# Shaping a minibinder for cytidine deaminase

The target is cytidine deaminase from Galeomorphii.

Target sequence: MMKMCTPTALTALQKAEEIEKLINKSHEAKSFAYCPYSKFPVGAALLTEDGQVFTGCNIENACFTVGVCAERAAIHKAISEGFRKFKAIVISSDKSDNFIAPCGACRQVMREFGTKWEVYLTKPDKSYKTMTVEELLPMSFGPQDLPTKSRRM

Starting binder: GLREEFIRLIGYIIEKGSASEEDLERIRYLHSKFADDIEEFLSILSYFLPYQRLMVFKEEHEKLSKEEKFRYFLAKMFGIN

Co-folded model of the target and the binder:
Amino acid sequence: MMKMCTPTALTALQKAEEIEKLINKSHEAKSFAYCPYSKFPVGAALLTEDGQVFTGCNIENACFTVGVCAERAAIHKAISEGFRKFKAIVISSDKSDNFIAPCGACRQVMREFGTKWEVYLTKPDKSYKTMTVEELLPMSFGPQDLPTKSRRM
Amino acid sequence: GLREEFIRLIGYIIEKGSASEEDLERIRYLHSKFADDIEEFLSILSYFLPYQRLMVFKEEHEKLSKEEKFRYFLAKMFGIN
């Protein structure tokens, strides 16, 4: 039997539904992966604070470091359309036995746009682990570590 | 330490898009310090490469001689032949 919903319970249900939609979108994006070298497709779905969704997939290159991870592809699209504030990103792959975290470069790119937004690492069964950007890259270098005119005053 | 310097120098060469003679001498030295401990080496590379590319890198690295390992590292990280 369900109890009468409280505002907090309704917010949690809405968040859970929102995350499930993002997981589904990330799996759709994964199907477009260009990964001839690893044969390991990855998808991502980025939710902005404005409620827009941007998807990405991994785009590999023969020179490994010029390839683009799924999460960076999604972030690059959002930035290119003028969105700078992010609420969550969901990352999906075909690996079922553990959650795979972003590489250091991807964590640094995420950090550029804030420390408090959420990263969802998912498995194919749609189970997930949630971390903030700060938790993925603790004691990170970011925009506040650079000199500004106000910091010289 | 040497580990942090290695990570920073890799990132610097990637950002610059080239490596000077001095960069190559230093990166060779740092590579020699870490390349024989595959777990630590991959942990360093994980700053730059996703899981699936690390697995490809590991597979090829383990087949190579010491000089071949360095050339492979340069090619895959920096696009240098």

Structures and outcomes alike are computed, so every statement about binding is a prediction from a modeled interface, not a measurement.

## 1. What do Y47->N and Q52->E do to the starting binder?

Predicted affinity increases greatly, and this design becomes the reference for the next step. In helix 3, N47 keeps the tyrosine's backbone hydrogen bond with target A105 but loses the one with G104. In helix 4, E52 lies against target S38 and F40 as glutamine did, despite the like charge of target E60 nearby.

Binder R53 also shifts, trading target E60 and N61 for hydrogen bonds to the backbone of F64 and G67. That rearrangement may contribute, but neither replacement can be credited alone.

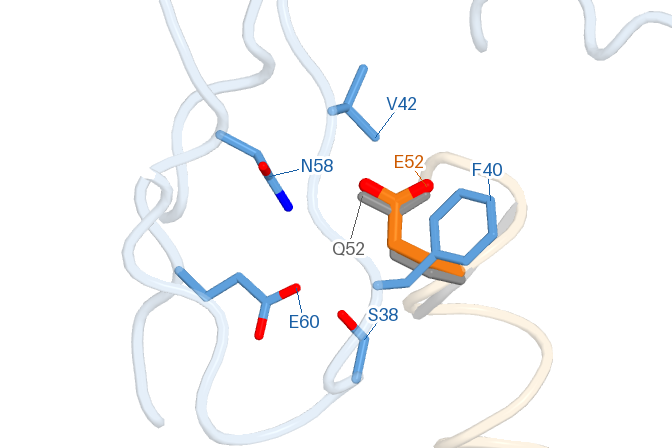
Q52->E near target S38, F40 and E60, with the old side chain gray, the new one orange and target residues blue. Throughout, dashed lines are the polar contacts of just the one model drawn; the text counts only contacts that most of the models share.

## 2. How does the binder fare with L49->G and E52->Y?

It is predicted to bind much more weakly, and the reference stands. L49, in the loop after helix 3, rests on target F64 and T65. Glycine removes that hydrophobic side chain, while tyrosine adds bulk beside target S38 and F40. Either could matter, but the variant has no reliable placement to inspect.

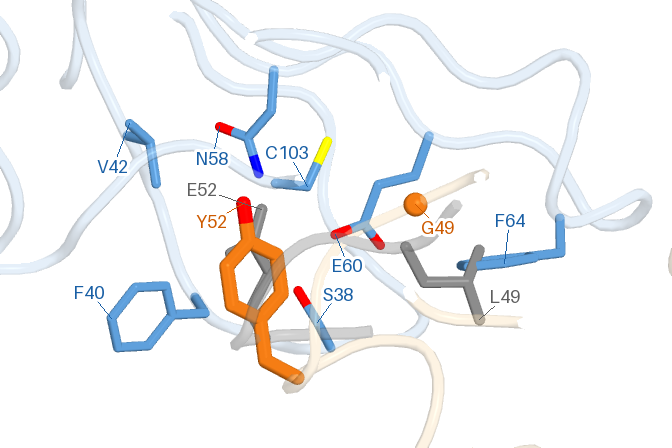
E52->Y and L49->G with target S38, F40, E60 and F64.

## 3. What follows from E52->M and Y72->I?

The pair is predicted to be very harmful and is dropped. Methionine removes the like-charge pairing with target E60, yet no convincing bound arrangement emerges. Y72, in helix 5, only grazes target F64, so any cost of replacing it might lie in the binder's own fold.

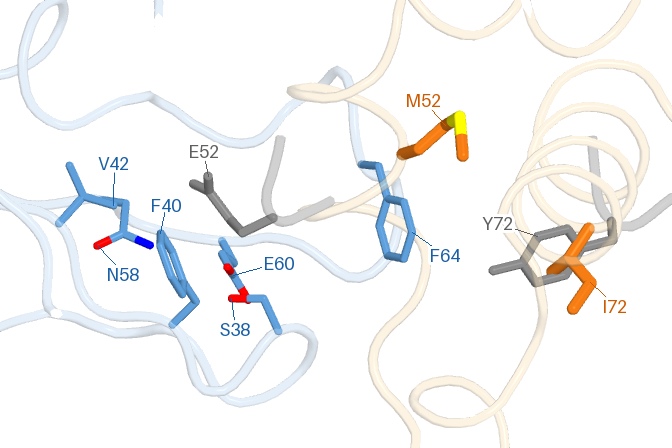
E52->M and Y72->I, overlaid on the earlier pose, with target S38, F40, E60 and F64.

## 4. What happens with R53->Y and M77->F?

This is a poorer predicted binder, so neither replacement stays. In helix 4, Y53 gives up arginine's hydrogen bonds to the target backbone at F64 and G67, instead bonding to N61 and lying against E60 and F64. In helix 5, F77 retains methionine's packing and backbone hydrogen bond with target T65. Rigid rings may fit less well than flexible chains at one or both sites.

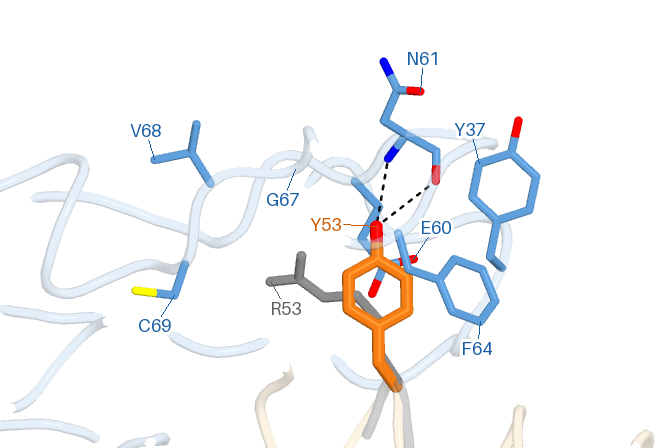
R53->Y among target E60, N61, F64 and G67.

## 5. How do L49->D and G79->F affect the complex?

They are predicted to destabilize it severely and are discarded. Aspartate puts a charge where leucine covered target F64 and T65, and burying a charge is usually costly. Phenylalanine enlarges a loop residue that just brushes target C63. The variant's position is too uncertain to test either explanation.

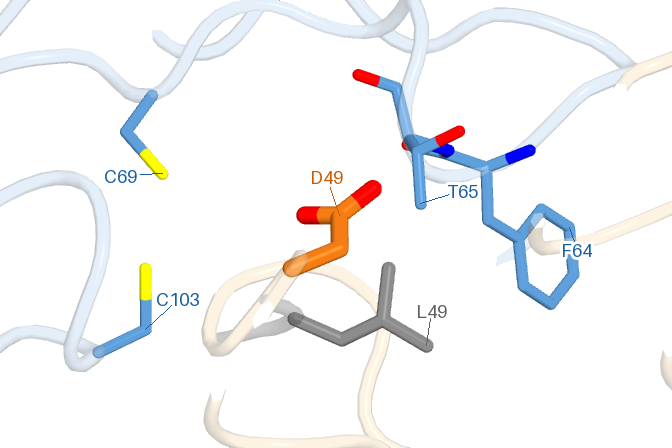
L49->D, overlaid on the earlier pose, near target F64 and T65.

## 6. What comes of L49->P and R53->N?

Predicted affinity decreases sharply, leaving the reference in place. Proline constrains the loop and lacks leucine's reach toward target F64 and T65. Asparagine may be too short to meet target F64 as arginine does. Both are inferences, since the model finds no dependable pose.

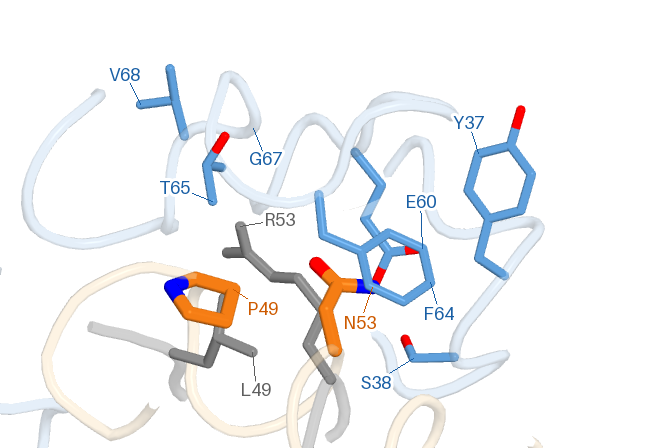
R53->N and L49->P near target E60, F64, T65 and G67.

## 7. What is the effect of Y51->H and A75->L?

The variant is predicted to bind more weakly and is set aside. Y51, in helix 4, spans target F40, K95 and I100, whereas the smaller histidine reaches only I100. Position 75, in helix 5, skims target C63 with either side chain. The lost packing at 51 is the more visible explanation, though it is not tested alone.

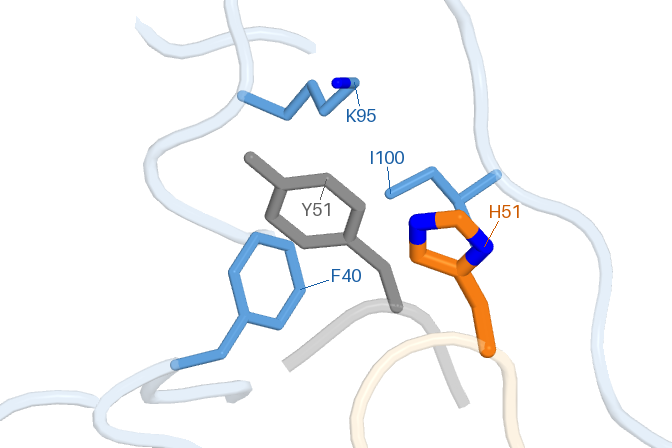
Y51->H beside target F40, K95 and I100.

## 8. Where do I14->L and L49->T lead?

They give a far poorer predicted binder, which is not kept. I14, in helix 1, and L49 both lean on target T65, with L49 also meeting F64. Leucine moves the branch point at 14, and threonine makes 49 shorter and more polar. Together they may spoil the fit around T65, although no trustworthy pose shows this.

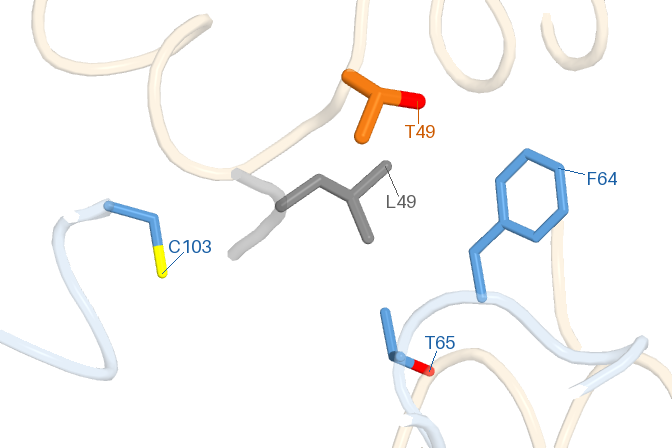
L49->T, overlaid on the earlier pose, near target F64 and T65.

## 9. What do V56->F and M77->Q bring?

Predicted affinity falls steeply, and the reference holds. In helix 4, F56 keeps valine's contact with target F64 but exchanges S38 for Y37. Q77 preserves methionine's contacts with target T65 while making them more polar. Crowding at 56 or polarity at 77 could be responsible, but the contacts change too little to explain so large a decline.

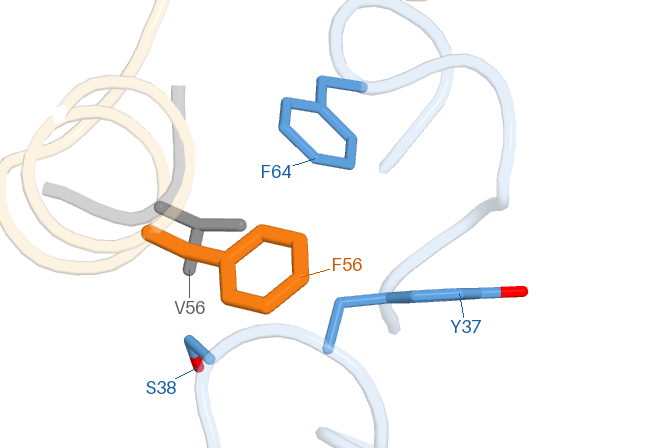
V56->F with target Y37, S38 and F64.

## 10. How does helix 3 respond to N47->F and F48->H?

The replacements are predicted to be harmful and are not retained. F47 makes the same backbone hydrogen bond with target A105 as asparagine. H48 still grazes target T65 but loses phenylalanine's faint contact with C103, which binder P50 now packs against. These small shifts offer no clear cause.

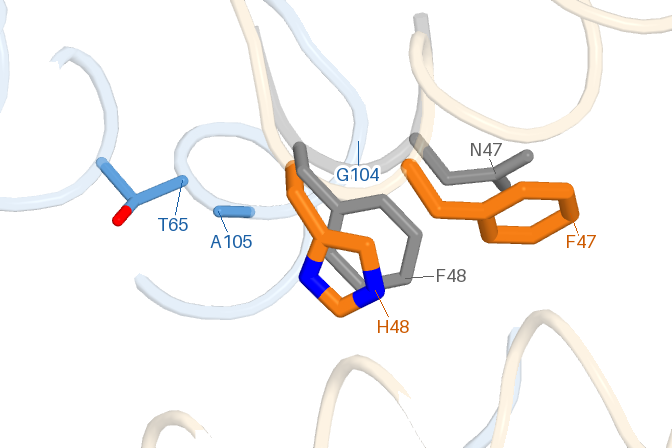
N47->F and F48->H near target T65, G104 and A105.

## 11. What results from V56->I and binder E60->R?

The pair is predicted to be harmless but no real help, so the reference is unchanged. I56 keeps valine's contacts with target S38 and F64 and adds Y37. Binder position 60, also in helix 4, goes from brushing target F64 to having no lasting contact. A slightly larger aliphatic residue appears to fit at 56, though opposing effects could be canceling.

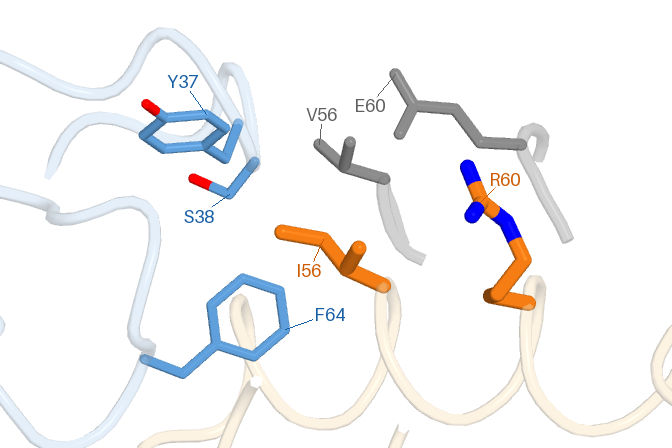
V56->I and binder E60->R with target Y37, S38 and F64.

## 12. What happens on making S46->G and K76->I?

The design is predicted to bind far more weakly and is passed over. In helix 3, G46 retains serine's backbone hydrogen bond with target G104, though glycine can loosen a helix. In helix 5, I76 keeps lysine's packing and backbone bond with target F64, but the backbone bond with T65 disappears. So does the hydrogen bond to the backbone of target A62, which isoleucine's side chain cannot donate.

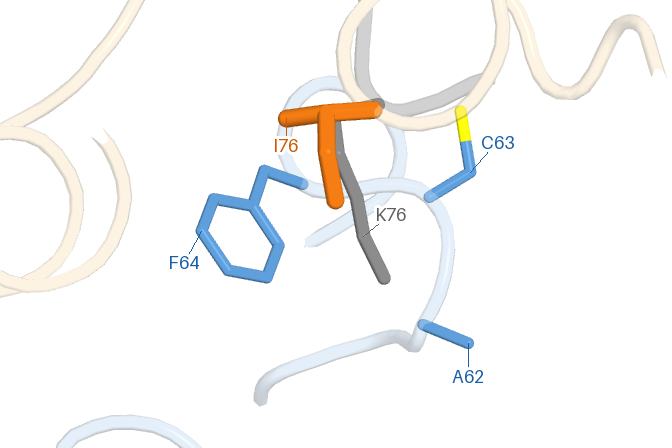
K76->I beside target A62, C63 and F64.

## 13. How do N47->Y and L49->F compare with the reference?

They make a poorer predicted binder and are left behind. Restoring tyrosine recovers the backbone hydrogen bond with target G104 and adds packing there. F49 meets target F64 and T65, as leucine does. The contacts do not explain the decline, a reminder that more contacts need not mean a better fit.

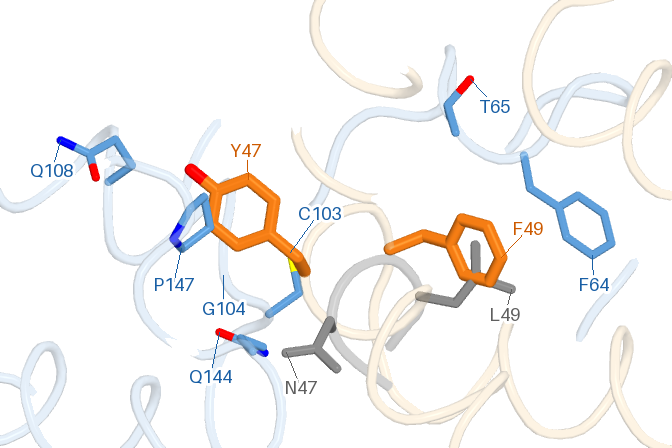
N47->Y and L49->F near target F64, T65 and G104.

## 14. What do E52->L and F57->M do in helix 4?

They are predicted to destabilize the complex greatly, and both are dropped. Leucine offers target S38 and F40 a nonpolar side chain in place of glutamate, while methionine replaces a ring that only brushes target F64. No pose can be trusted, but the result echoes the other steps that replace E52.

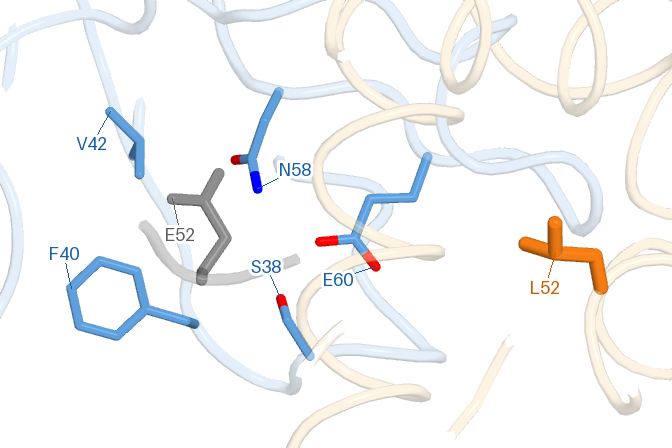
E52->L, overlaid on the earlier pose, near target S38, F40 and E60.

## 15. What is the outcome of F57->L and S65->A?

The design is predicted to bind more tightly and becomes the reference. L57 touches target F64 as lightly as phenylalanine did, and binder loop position 65 has no persistent target contact before or after. The contacts leave the gain unexplained, and it may arise within the binder itself.

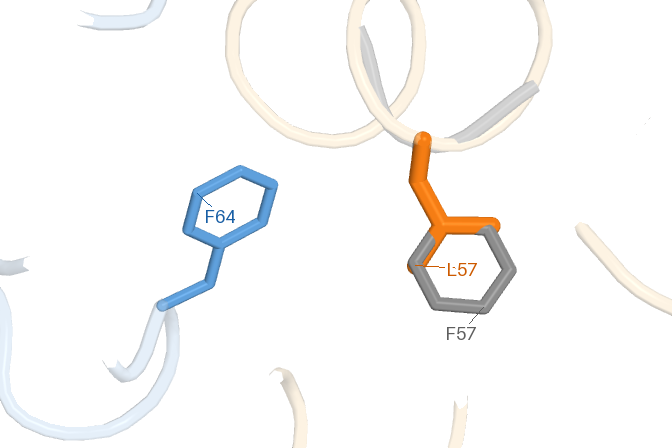
F57->L beside target F64, with the old binder overlaid on the new pose.

## 16. How does the design fare with R53->M and H61->Y?

Predicted affinity increases, and both replacements join the reference. M53 forgoes arginine's hydrogen bonds to target F64 and G67, and packs against E60 and F64. Binder Y61, in helix 4, makes no steady target contact, nor did histidine. Binder P50 loses its contact with target C69.

A long, flexible side chain may matter more at 53 than hydrogen bonding, which would fit the tyrosine and asparagine results. An indirect contribution from Y61 remains possible.

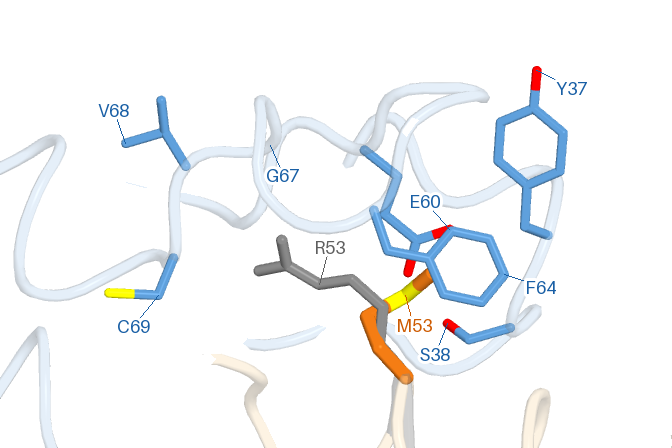
R53->M among target E60, F64, G67 and C69.

## 17. What follows from M77->R and F78->N in helix 5?

The pair is predicted to be strongly harmful, so the reference stays. Arginine brings charge to where methionine rests on target T65, and asparagine replaces a ring that skims target C63 and T65. Losing hydrophobic character could disturb the interface or the fold, but the modeled placement is too doubtful to say which.

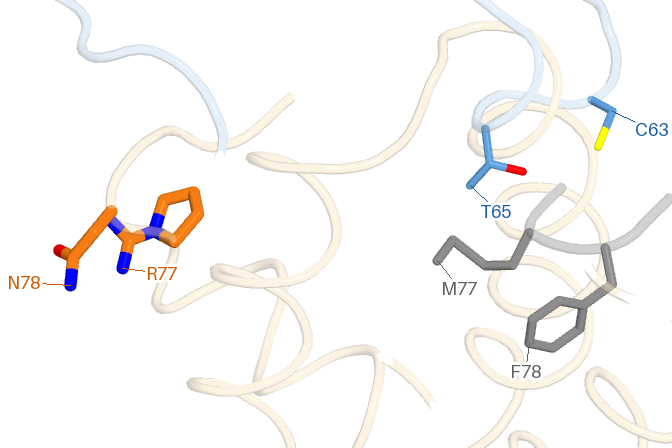
F78->N and M77->R, overlaid on the earlier pose, near target C63 and T65.

## 18. What is the effect of E52->S and K76->M?

Predicted affinity decreases greatly, and the variant is not adopted. S52 still touches target F40 but no longer S38. M76 keeps lysine's packing and backbone bond with target F64 but loses the hydrogen bond to A62, while binder P50 regains target C69. Both replacements tried for K76 lose the A62 bond, suggesting that it matters, though neither is tested alone.

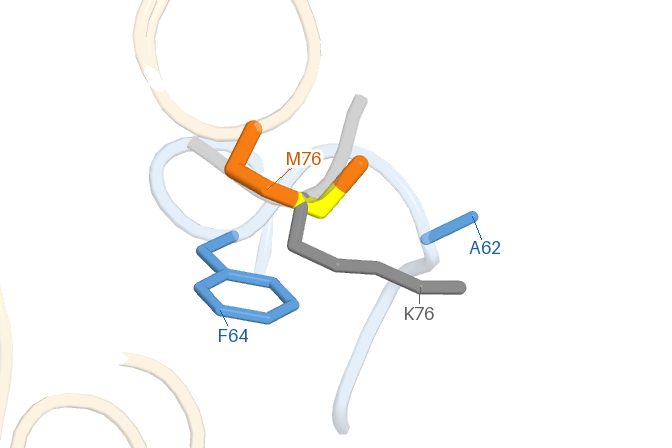
K76->M beside target A62 and F64.

## Which design comes out best?

The design from step 16 is the best overall and is predicted to bind much more tightly than the start, with a confidently modeled interface. It carries Y47->N, Q52->E, R53->M, F57->L, H61->Y and S65->A.

Final binder: GLREEFIRLIGYIIEKGSASEEDLERIRYLHSKFADDIEEFLSILSNFLPYEMLMVLKEEYEKLAKEEKFRYFLAKMFGIN

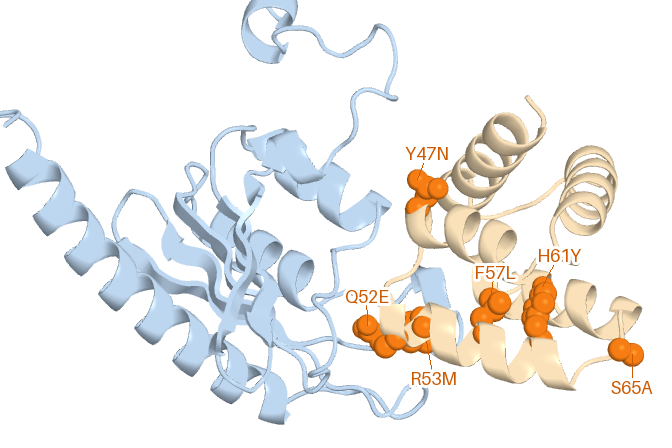
The final complex, with the target pale blue, the binder pale orange and side chains that differ from the start as orange spheres.

## What does this target want from a binder?

The predictions favor mostly hydrophobic cover for target F64 and T65, supplied by binder I14, L49, M53, V56 and M77. Leucine is preferred at 49, methionine at 77, a long flexible chain at 53, and valine or isoleucine at 56.

Around that patch, they favor binder Y51 spanning target F40, K95 and I100, and binder E52 against target S38 and F40 despite the neighboring negative charge. Binder K76 provides a hydrogen bond donor for target A62, while binder S46 and N47 make backbone bonds with target G104 and A105.

The predictions argue against small or polar residues at binder position 49, nonpolar or very short ones at 52, aromatic rings at 47, 53 or 56, polar or charged ones at 77, and losing the lysine at 76. Because every step changes two residues, these preferences are inferred from pairs.